The binder, an antibody Fv, covered a surface of helices, short strands and glycine-containing loops on a metallopeptidase family protein from a Clostridiaceae bacterium. No experiments stand behind these structures or binding outcomes; all were computed.

Target: MSFPDYETIQEWLGEELEALPEAFFEGLNLGVVLMETIQYHEKSRPESPLFILGQYQRSGIGAQIVIYYGSFRAAYRGYSEERIREELRGTLRHEFRHHMEIRSGFRDLEEEDAYYLAKYEERFREHE

Starting design: VH: EVQLLESGGGLVQPGGSLRLSCAASGFTVNNTNMNWVRQAPGKGLEWVSSIPALGIKKYYADSVKGRFTISRDNSKNTLYLQMNSLRAEDTAVYYCAGVNTEEEEWVWGQGTTVTVSS VL: DIQMTQSPSSLSASVGDRVTITCRSSQRIFEYLNWYQQKPGKAPKLLIFVVDELASGVPSRFRGSGSETDFTLTISGLQPEDSATYYCQQMKRMPWTFGGGTKVEIK

Computed backbone of the complex, before any changes:
């Protein structure tokens, strides 16, 4: 099947995370993880599956971002590597936005961090 | 049953080296942030090092940066702390700590004792 | 690094007393503060996370409060088993520094 293996996706996500400002990770004590499983949306149907690609989780032990390898493979099998990397970045951006919003909104962000978030999101808008 | 078990502590001379191990059971070290925390005799807790679940960046307290290296071996489900150029002030009980996401709990090991003296 | 200042360093109180321990950070850490309990010869135990959320199995006599830079741990109705050293820890950013600890003794 035409889709990068788990280790390749892990490497690509690691590179994307290394490129983010450290301020993005404040309060994200459980970090970012790549799960091998497929995660289905609660409204998913067998004949027309809906995949959850990523999820921001806040629990009684901390905050975590989860990326689902199985969901990406199911959704983007046969896509180019460039397109798959774009979707990984987009998913990651979306989950980090949830994290930042939960952290008491933009008023509490350092001025420099707000600038970098805006520039990061601008890059993805140009490719939509 | 979730458990973290440290080993590899002992008596070592200043300038020596030790490698601590932290074997996990009941959860995997690959899918969570793992940490080393130490406590010198009669003193408080001090964070030493962290390794993220994903990504290559490793984190160290300034007091150990350049001397200690955190790592993990996914095939053995084990976290390591390589300690080089040991000093008397590194004498402490060393704990590993991580998260069991299934049970939503922090897990601490029992600790392993490192003594650095002439 | 974010410095965490705990006070008092020790206290002595009677069973049934209300005990308050304070923790102050050198910069804003918002809600990213944990409390740990440690008994002699044992590993630390998470007591409270994100300022005021009790960890599993922790009695309701423990209560956390505070915001930004000033935080408190309150024990209402002190029990003999609460004799321990208590630590705060900031979780805003690495290094995840601890307070110096507060030793609580029963009279």
């Amino acid at each position: 099947m035409s889709f990068p293996d788990y280790e390749t996706i892990q490497e690509w996500l690691g590179e994307e995370l290394e490129a983010l400002p450290e301020a993005f990770f404040e309060g994200l004590n459980l970090g970012v993880v790549l799960m091998e499983t497929i995660q289905y949306h609660e409204k998913s149907r067998p004949e027309s599956p809906l995949f959850i690609l990523g999820q921001y989780q806040r629990s009684g032990i901390g905050a975590q971002i989860v990326i689902y390898y199985g969901s990406f493979r199911a959704a983007y099998r046969g896509y180019s590597e460039e397109r798959i990397r774009e979707e990984l970045r987009g998913t990651l951006r979306h989950e980090f936005r949830h994290h930042m919003e939960i952290r008491s909104g933009f008023r509490d962000l350092e001025e420099e961090d707000a600038y970098y978030l805006a520039k990061y999101e601008e890059r993805f808008r140009e490719h939509e | 049953e979730v458990q973290l078990l440290e080993s590899g502590g002992g008596l070592v001379q200043p300038g020596g080296s030790l490698r601590l191990s932290c074997a996990a059971s009941g959860f995997t070290v690959n899918n969570t942030n793992m940490n080393w925390v130490r406590q010198a005799p009669g003193k408080g807790l001090e964070w030493v090092s962290s390794i993220p679940a994903l990504g290559i960046k490793k984190y160290y307290a300034d007091s150990v940066k350049g001397r200690f290296t955190i790592s993990r071996d996914n095939s053995k489900n084990t976290l390591y702390l390589q300690m080089n150029s040991l000093r008397a002030e590194d004498t402490a009980v060393y704990y590993c700590a991580g998260v069991n996401t299934e049970e939503e709990e922090w897990v601490w090991g029992q600790g392993t004792t490192v003594t650095v003296s002439s | 690094d974010i410095q965490m200042t705990q006070s008092p360093s020790s206290l002595s109180a009677s069973v049934g007393d209300r005990v308050t321990i304070t923790c102050r950070s050198s910069q804003r850490i918002f809600e990213y503060l944990n409390w740990y309990q440690q008994k002699p010869g044992k590993a630390p135990k998470l007591l409270i996370f994100v300022v005021d959320e009790l960890a599993s199995g922790v009695p309701s006599r423990f209560r956390g409060s505070g915001s930004e830079t000033d935080f408190t741990l309150t024990i209402s109705g002190l029990q003999p088993e609460d004799s321990a050293t208590y630590y705060c820890q900031q979780m805003k950013r690495m290094p995840w520094t601890f307070g110096g600890g507060t030793k609580v003794e029963i009279k």

Binder residues carry H: (heavy) or L: (light), and target residues have no prefix. Numbering is sequential along each chain.

## Design 1

Given phenylalanine in place of both L:Tyr32 and L:Lys92, the variant was expected to bind as well as the starting design, which remained the running best. L:Phe32 still lay against Gly27. L:Phe92 kept the lysine's contacts and added packing against Gly27 and Arg103, without evident benefit.

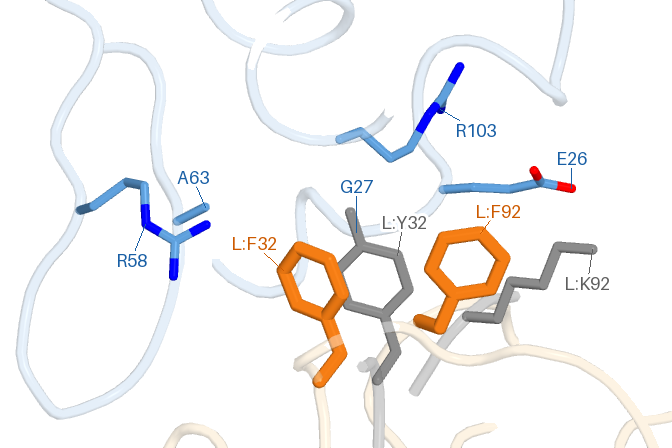
L:Phe32 and L:Phe92 near Glu26, Gly27 and Arg103, with old side chains gray, new ones orange and target residues blue. Here and below, any dashes link polar atoms that lie close in one sampled model; the description keeps to bonds found in a majority of the models.

## Design 2

With isoleucine in place of H:Glu104 and phenylalanine in place of L:Tyr32, predicted binding went down. The isoleucine kept Ile61 and also reached Ser59, while the ring stayed on Gly27. These contacts did not explain the decline.

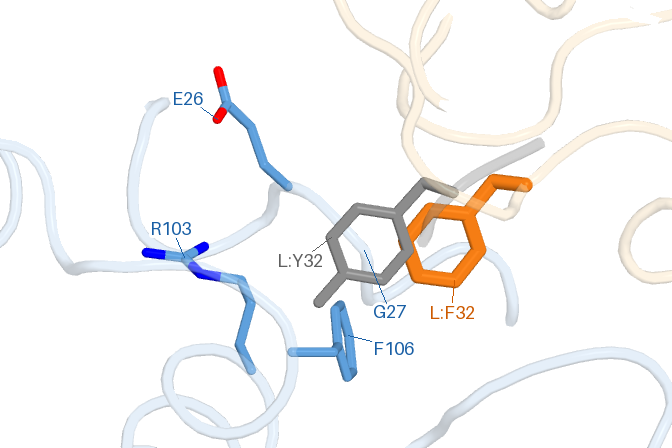
Phenylalanine in place of L:Tyr32, near Gly27 and Arg103.

## Design 3

The complex with tyrosine in place of H:Asn33, serine of H:Ala53, aspartate of H:Leu54 and leucine of H:Gly55 was predicted to bind far less tightly. No reliable pose emerged. H:Leu54 had nestled among Leu13, Leu17, Val32 and Leu34, where burying a charge was probably costly, though no swap was isolated.

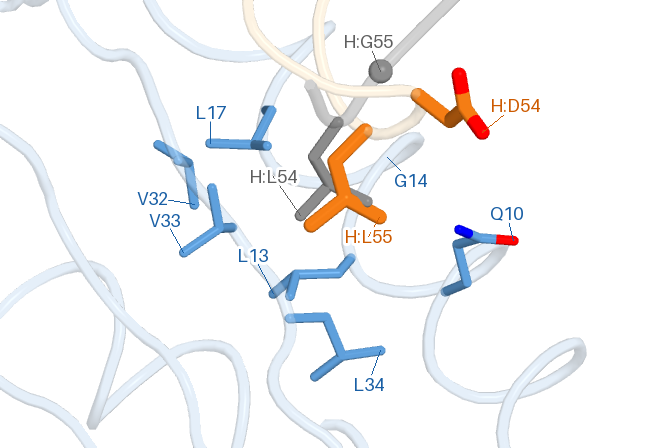
The H:Asp54 and H:Leu55 swaps, with Leu13, Leu17 and Val32.

## Design 4

For aspartate in place of H:Thr101 and leucine in place of L:Phe49, computed affinity declined steeply. The threonine had grazed Gln64, and the phenylalanine had covered Gly60 and Ile61. Losing that ring may have mattered, but the new pose was too uncertain to tell.

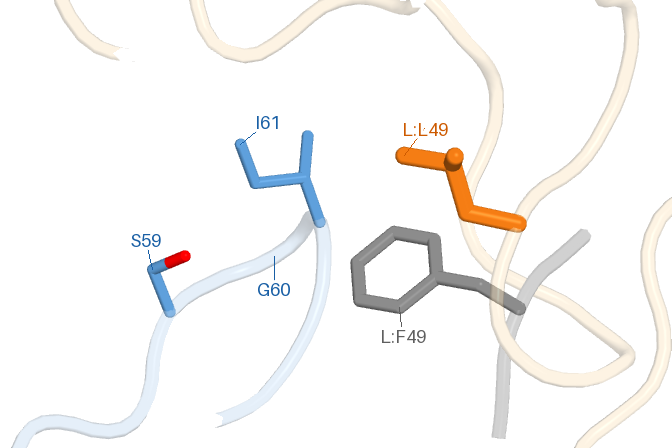
Leucine in place of L:Phe49, with Gly60 and Ile61.

## Design 5

Given lysine in place of H:Asn30, histidine of H:Asn31 and valine of H:Leu54, the variant was expected to surpass the running best in binding, and was carried forward. Both asparagines had only skimmed the target. Now H:Lys30 lay against Tyr6 and formed a salt bridge with Glu36, while H:His31 met Met35 and hydrogen-bonded to Glu36. The valine kept most of the leucine's contacts. Pairing with the acidic Glu36 plausibly helped.

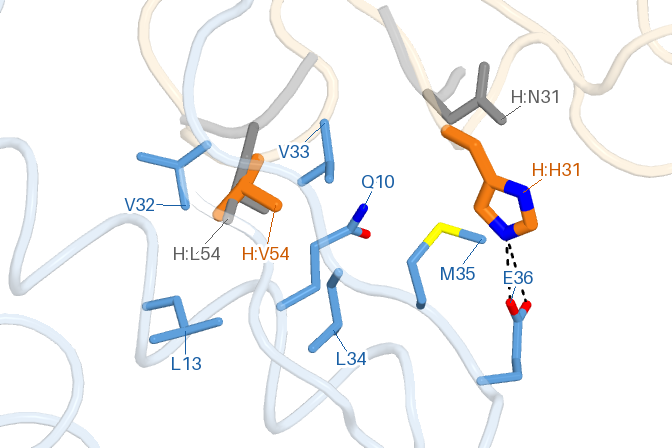
The H:Val54 and H:His31 swaps, near Leu13, Val32, Met35 and Glu36.

## Design 6

With asparagine in place of both H:Gly55 and L:Tyr32, and threonine in place of L:Val50, modelled binding fell. None of the new residues made firm contact. Packing on Gly27 faded and L:Glu68 came near the like-charged Glu110; either could have hurt.

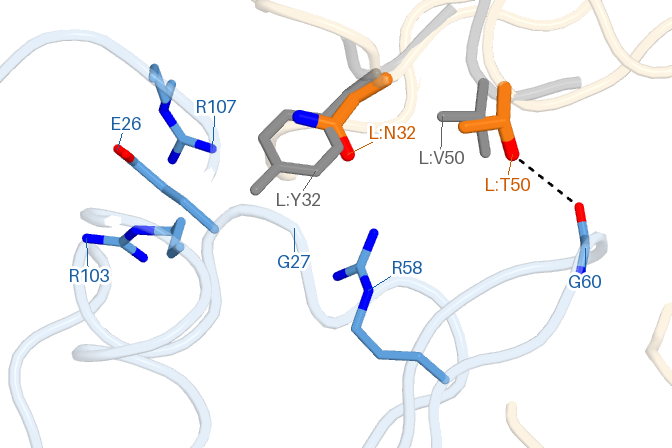
The L:Asn32 and L:Thr50 swaps, near Gly27, Arg58 and Gly60.

## Design 7

The complex with methionine in place of H:Val54, proline of L:Phe30 and tyrosine of L:Phe49 was predicted to be much weaker. The proline packed against Arg107 and the tyrosine added a hydrogen bond to Gly60's backbone. Losses may have outweighed these gains: the backbone bond from H:54 to Val32, L:Lys92's salt bridge with Glu26, and L:Trp96's contact with Asn29.

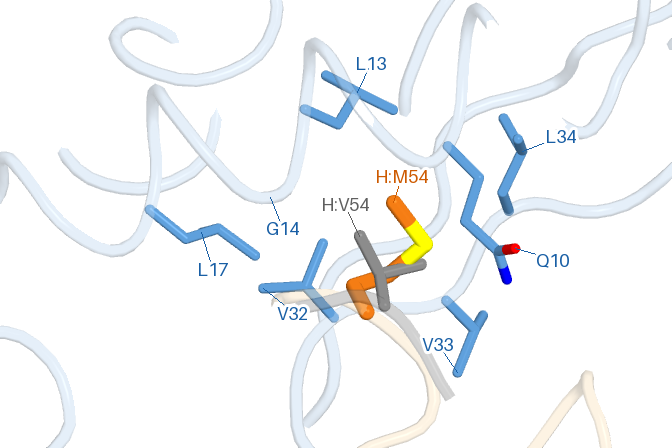
Methionine in place of H:Val54, among Leu13, Leu17 and Val32.

## Design 8

For phenylalanine in place of H:Asn33 and isoleucine in place of H:Glu104, computed affinity hardly departed from the running best, and neither was kept. The ring settled on Leu30 and Gly31, which the asparagine had only brushed. Isoleucine met Ile61 as glutamate had, so extra hydrophobic surface apparently did not suffice.

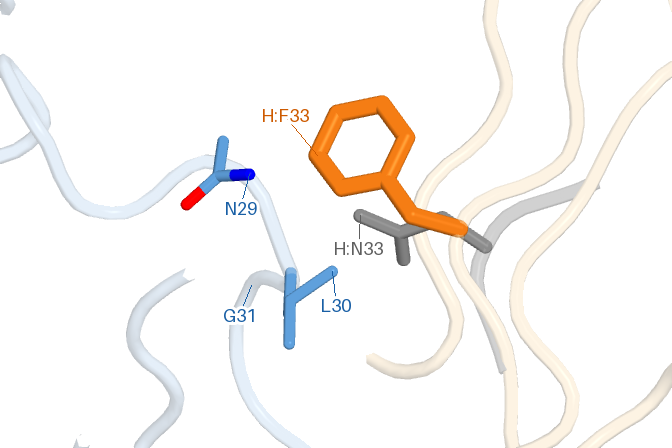
Phenylalanine in place of H:Asn33, beside Leu30 and Gly31.

## Design 9

Given methionine in place of H:Glu105 and arginine in place of H:Trp106, binding was expected to fall far short of the running best. The methionine stayed peripheral, and the arginine leaned on Ile61 while H:Glu104 lost it. The tryptophan had touched Leu30 and Ile61 only lightly, but a charge may have suited these nonpolar neighbours poorly.

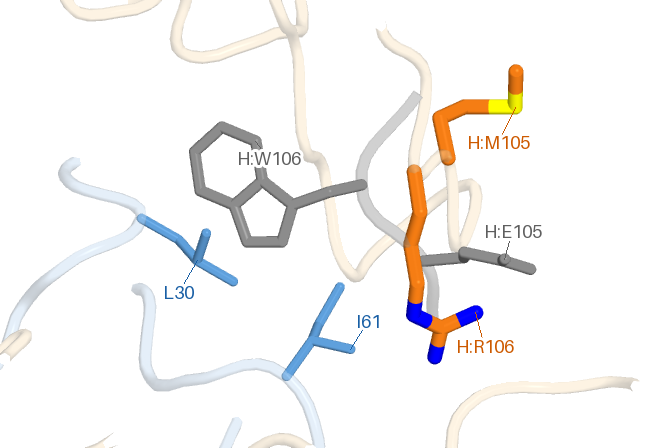
The H:Met105 and H:Arg106 swaps, near Leu30 and Ile61.

## Design 10

With asparagine in place of H:Lys30, leucine of H:His31, arginine of L:Phe30 and glutamine of L:Phe49, predicted binding dropped sharply. Both links to Glu36 vanished, and L:Gln49 held Ile61 but not Gly60. New contacts from L:Arg30 to Arg103 and Phe106 seemingly could not compensate.

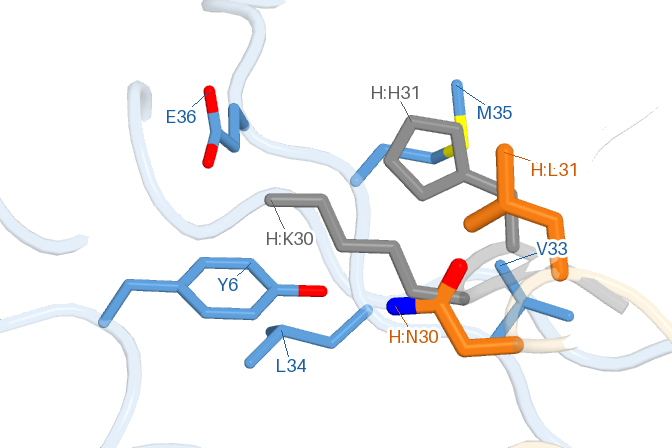
The H:Asn30 and H:Leu31 swaps, near Tyr6, Met35 and Glu36.

## Design 11

The complex with leucine in place of L:Tyr32 and isoleucine in place of L:Met91 was predicted to bind more tightly, and became the running best. The leucine reached beyond Gly27 to Glu26 and Arg103. The isoleucine kept Asn29 and added packing and a backbone hydrogen bond with Gly27, suggesting that the branched pair fitted this loop better. Elsewhere, L:Glu53 gained a salt bridge with Arg58, while H:Val54 lost its backbone bond to Val32.

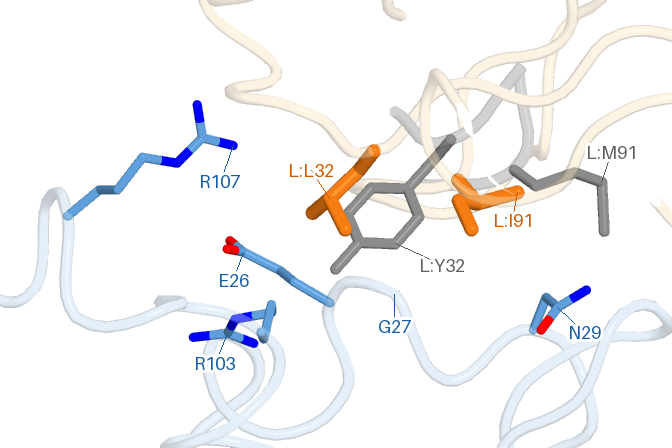
The L:Leu32 and L:Ile91 swaps, near Glu26, Gly27, Asn29 and Arg103.

## Design 12

For proline in place of H:Asn33, leucine of H:Lys57 and tyrosine of L:Leu32, computed affinity declined. The proline gained packing against Leu30. However, H:Leu57 could not keep the salt bridge to Glu22, and the tyrosine held only Gly27, both plausible costs.

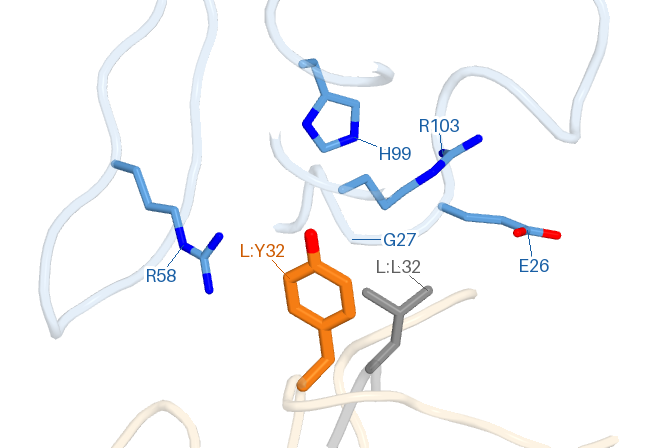
Tyrosine in place of L:Leu32, near Glu26, Gly27 and Arg103.

## Design 13

Given tyrosine in place of L:Leu32, asparagine of L:Glu53 and phenylalanine of L:Lys92, binding was expected to roughly equal the running best, which stood. In a shifted pose, L:Tyr32 and the L:Phe92 backbone hydrogen-bonded to Gly27, and L:Asn53 traded the Arg58 salt bridge for a bond to Gly60. H:Trp106 left Leu30 and Ile61, so gains and losses perhaps cancelled.

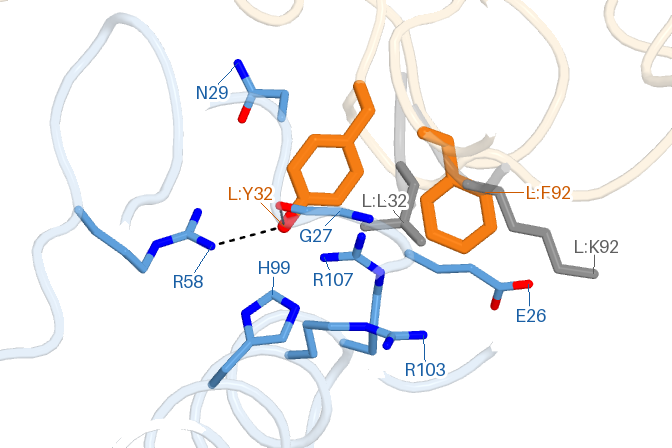
The L:Tyr32 and L:Phe92 swaps, near Glu26, Gly27 and Arg58.

## Design 14

With arginine in place of H:Val54, tyrosine of L:Phe30, aspartate of L:Glu31 and histidine of L:Phe49, modelled binding plunged. The binder could not be placed with confidence. As in design 3, a charge facing Leu13 and Leu17 was a suspect, as was losing L:Phe49.

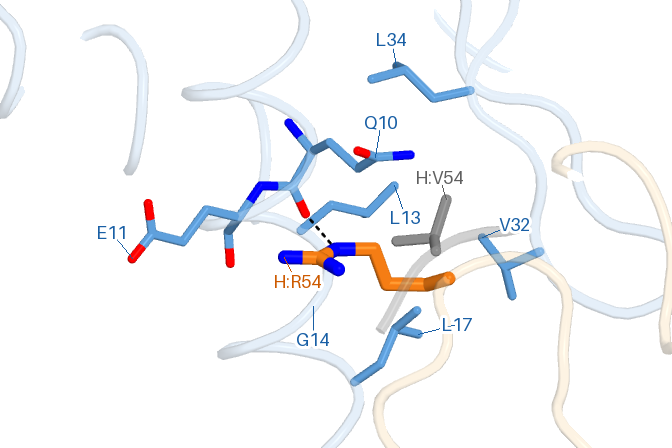
Arginine in place of H:Val54, with Leu13, Leu17 and Val32.

## Design 15

The complex with proline in place of H:Asn33, serine of H:Ile56 and lysine of L:Arg93 was predicted to bind about as tightly as the running best, and was not kept. The proline met Leu30 and the serine hydrogen-bonded to Glu18, possibly offsetting the loss of L:Arg93's salt bridge with Glu26.

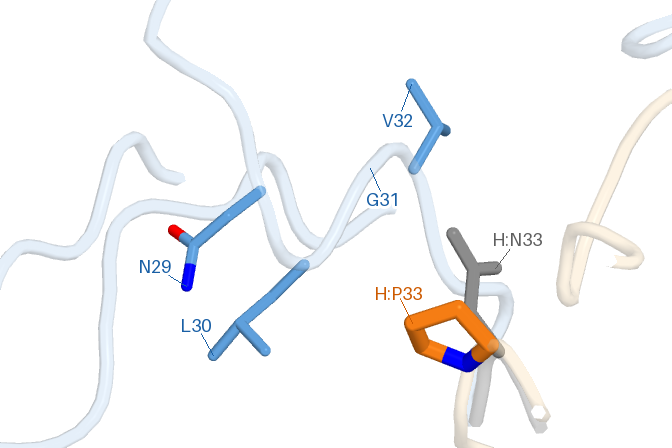
Proline in place of H:Asn33, beside Leu30 and Gly31.

## Design 16

For tyrosine in place of L:Leu32, methionine of L:Phe49 and alanine of L:Lys92, computed affinity declined. The pose moved, and H:Trp106 lost Leu30 and Ile61. Although the tyrosine bonded to Gly27, the methionine merely grazed Ile61 and the alanine gave up packing on Glu26, probably leaving both loops less well covered.

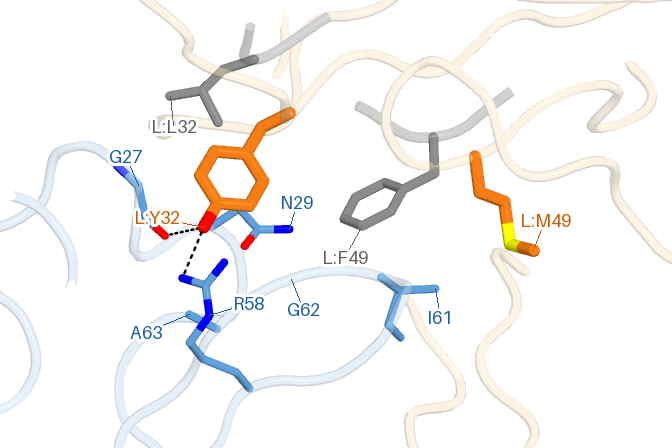
The L:Tyr32 and L:Met49 swaps near Gly27, Arg58 and Ile61, with the old binder laid onto the new pose.

## Design 17

Given proline in place of H:Asn33, glutamine of H:Gly55, asparagine of L:Glu53 and phenylalanine of L:Lys92, the variant was expected to surpass the running best in binding, and was kept. The pose shifted, again detaching H:Trp106. H:Pro33 met Leu30, L:Asn53 left Arg58 for Gly60, and L:Phe92 spread over Glu26, Gly27 and Arg103. H:Gln55 reached Leu17 and Phe25, where glycine had offered no side chain. The other three swaps had appeared earlier without a gain, suggesting that the glutamine or the combination mattered.

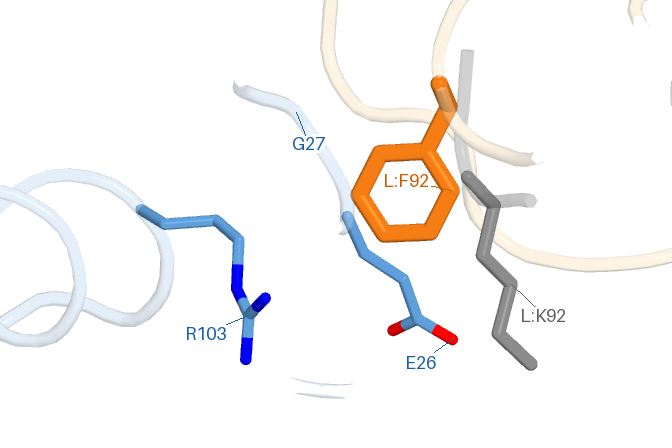
Phenylalanine in place of L:Lys92, against Glu26, Gly27 and Arg103.

## The final design and its interface

Design 17 was the overall best, with predicted binding far above the start. It carried the swaps of designs 5, 11 and 17.

Final design: VH: EVQLLESGGGLVQPGGSLRLSCAASGFTVKHTPMNWVRQAPGKGLEWVSSIPAVQIKKYYADSVKGRFTISRDNSKNTLYLQMNSLRAEDTAVYYCAGVNTEEEEWVWGQGTTVTVSS VL: DIQMTQSPSSLSASVGDRVTITCRSSQRIFELLNWYQQKPGKAPKLLIFVVDNLASGVPSRFRGSGSETDFTLTISGLQPEDSATYYCQQIFRMPWTFGGGTKVEIK

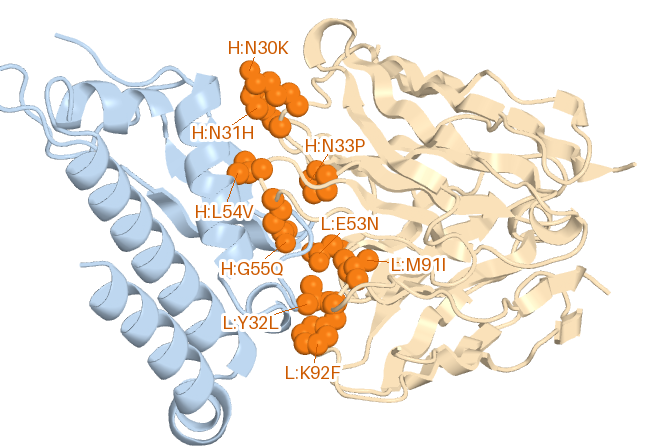
The final complex, with the target pale blue, the binder pale orange and changed side chains as orange spheres.

On the heavy chain, the predictions favored a branched nonpolar residue at H:54, facing Leu13, Leu17 and Val32, with glutamine at H:55 extending the contact to Phe25. Around that patch they favored partners for the target's acids: lysine at H:30 and histidine at H:31 for Glu36, and lysine at H:57 for Glu22.

On the light chain, they favored leucine at L:32 and isoleucine at L:91 against the loop from Glu26 to Asn29, and phenylalanine at L:49 over Gly60 and Ile61. Phenylalanine at L:92 and proline at H:33 fitted, but accompanied a gain only in the final combination.

The changes to avoid, all inferred from grouped swaps, were a charge or methionine at H:54, arginine at H:106, replacing L:Phe49, and removing the partners of Glu36 or Glu22.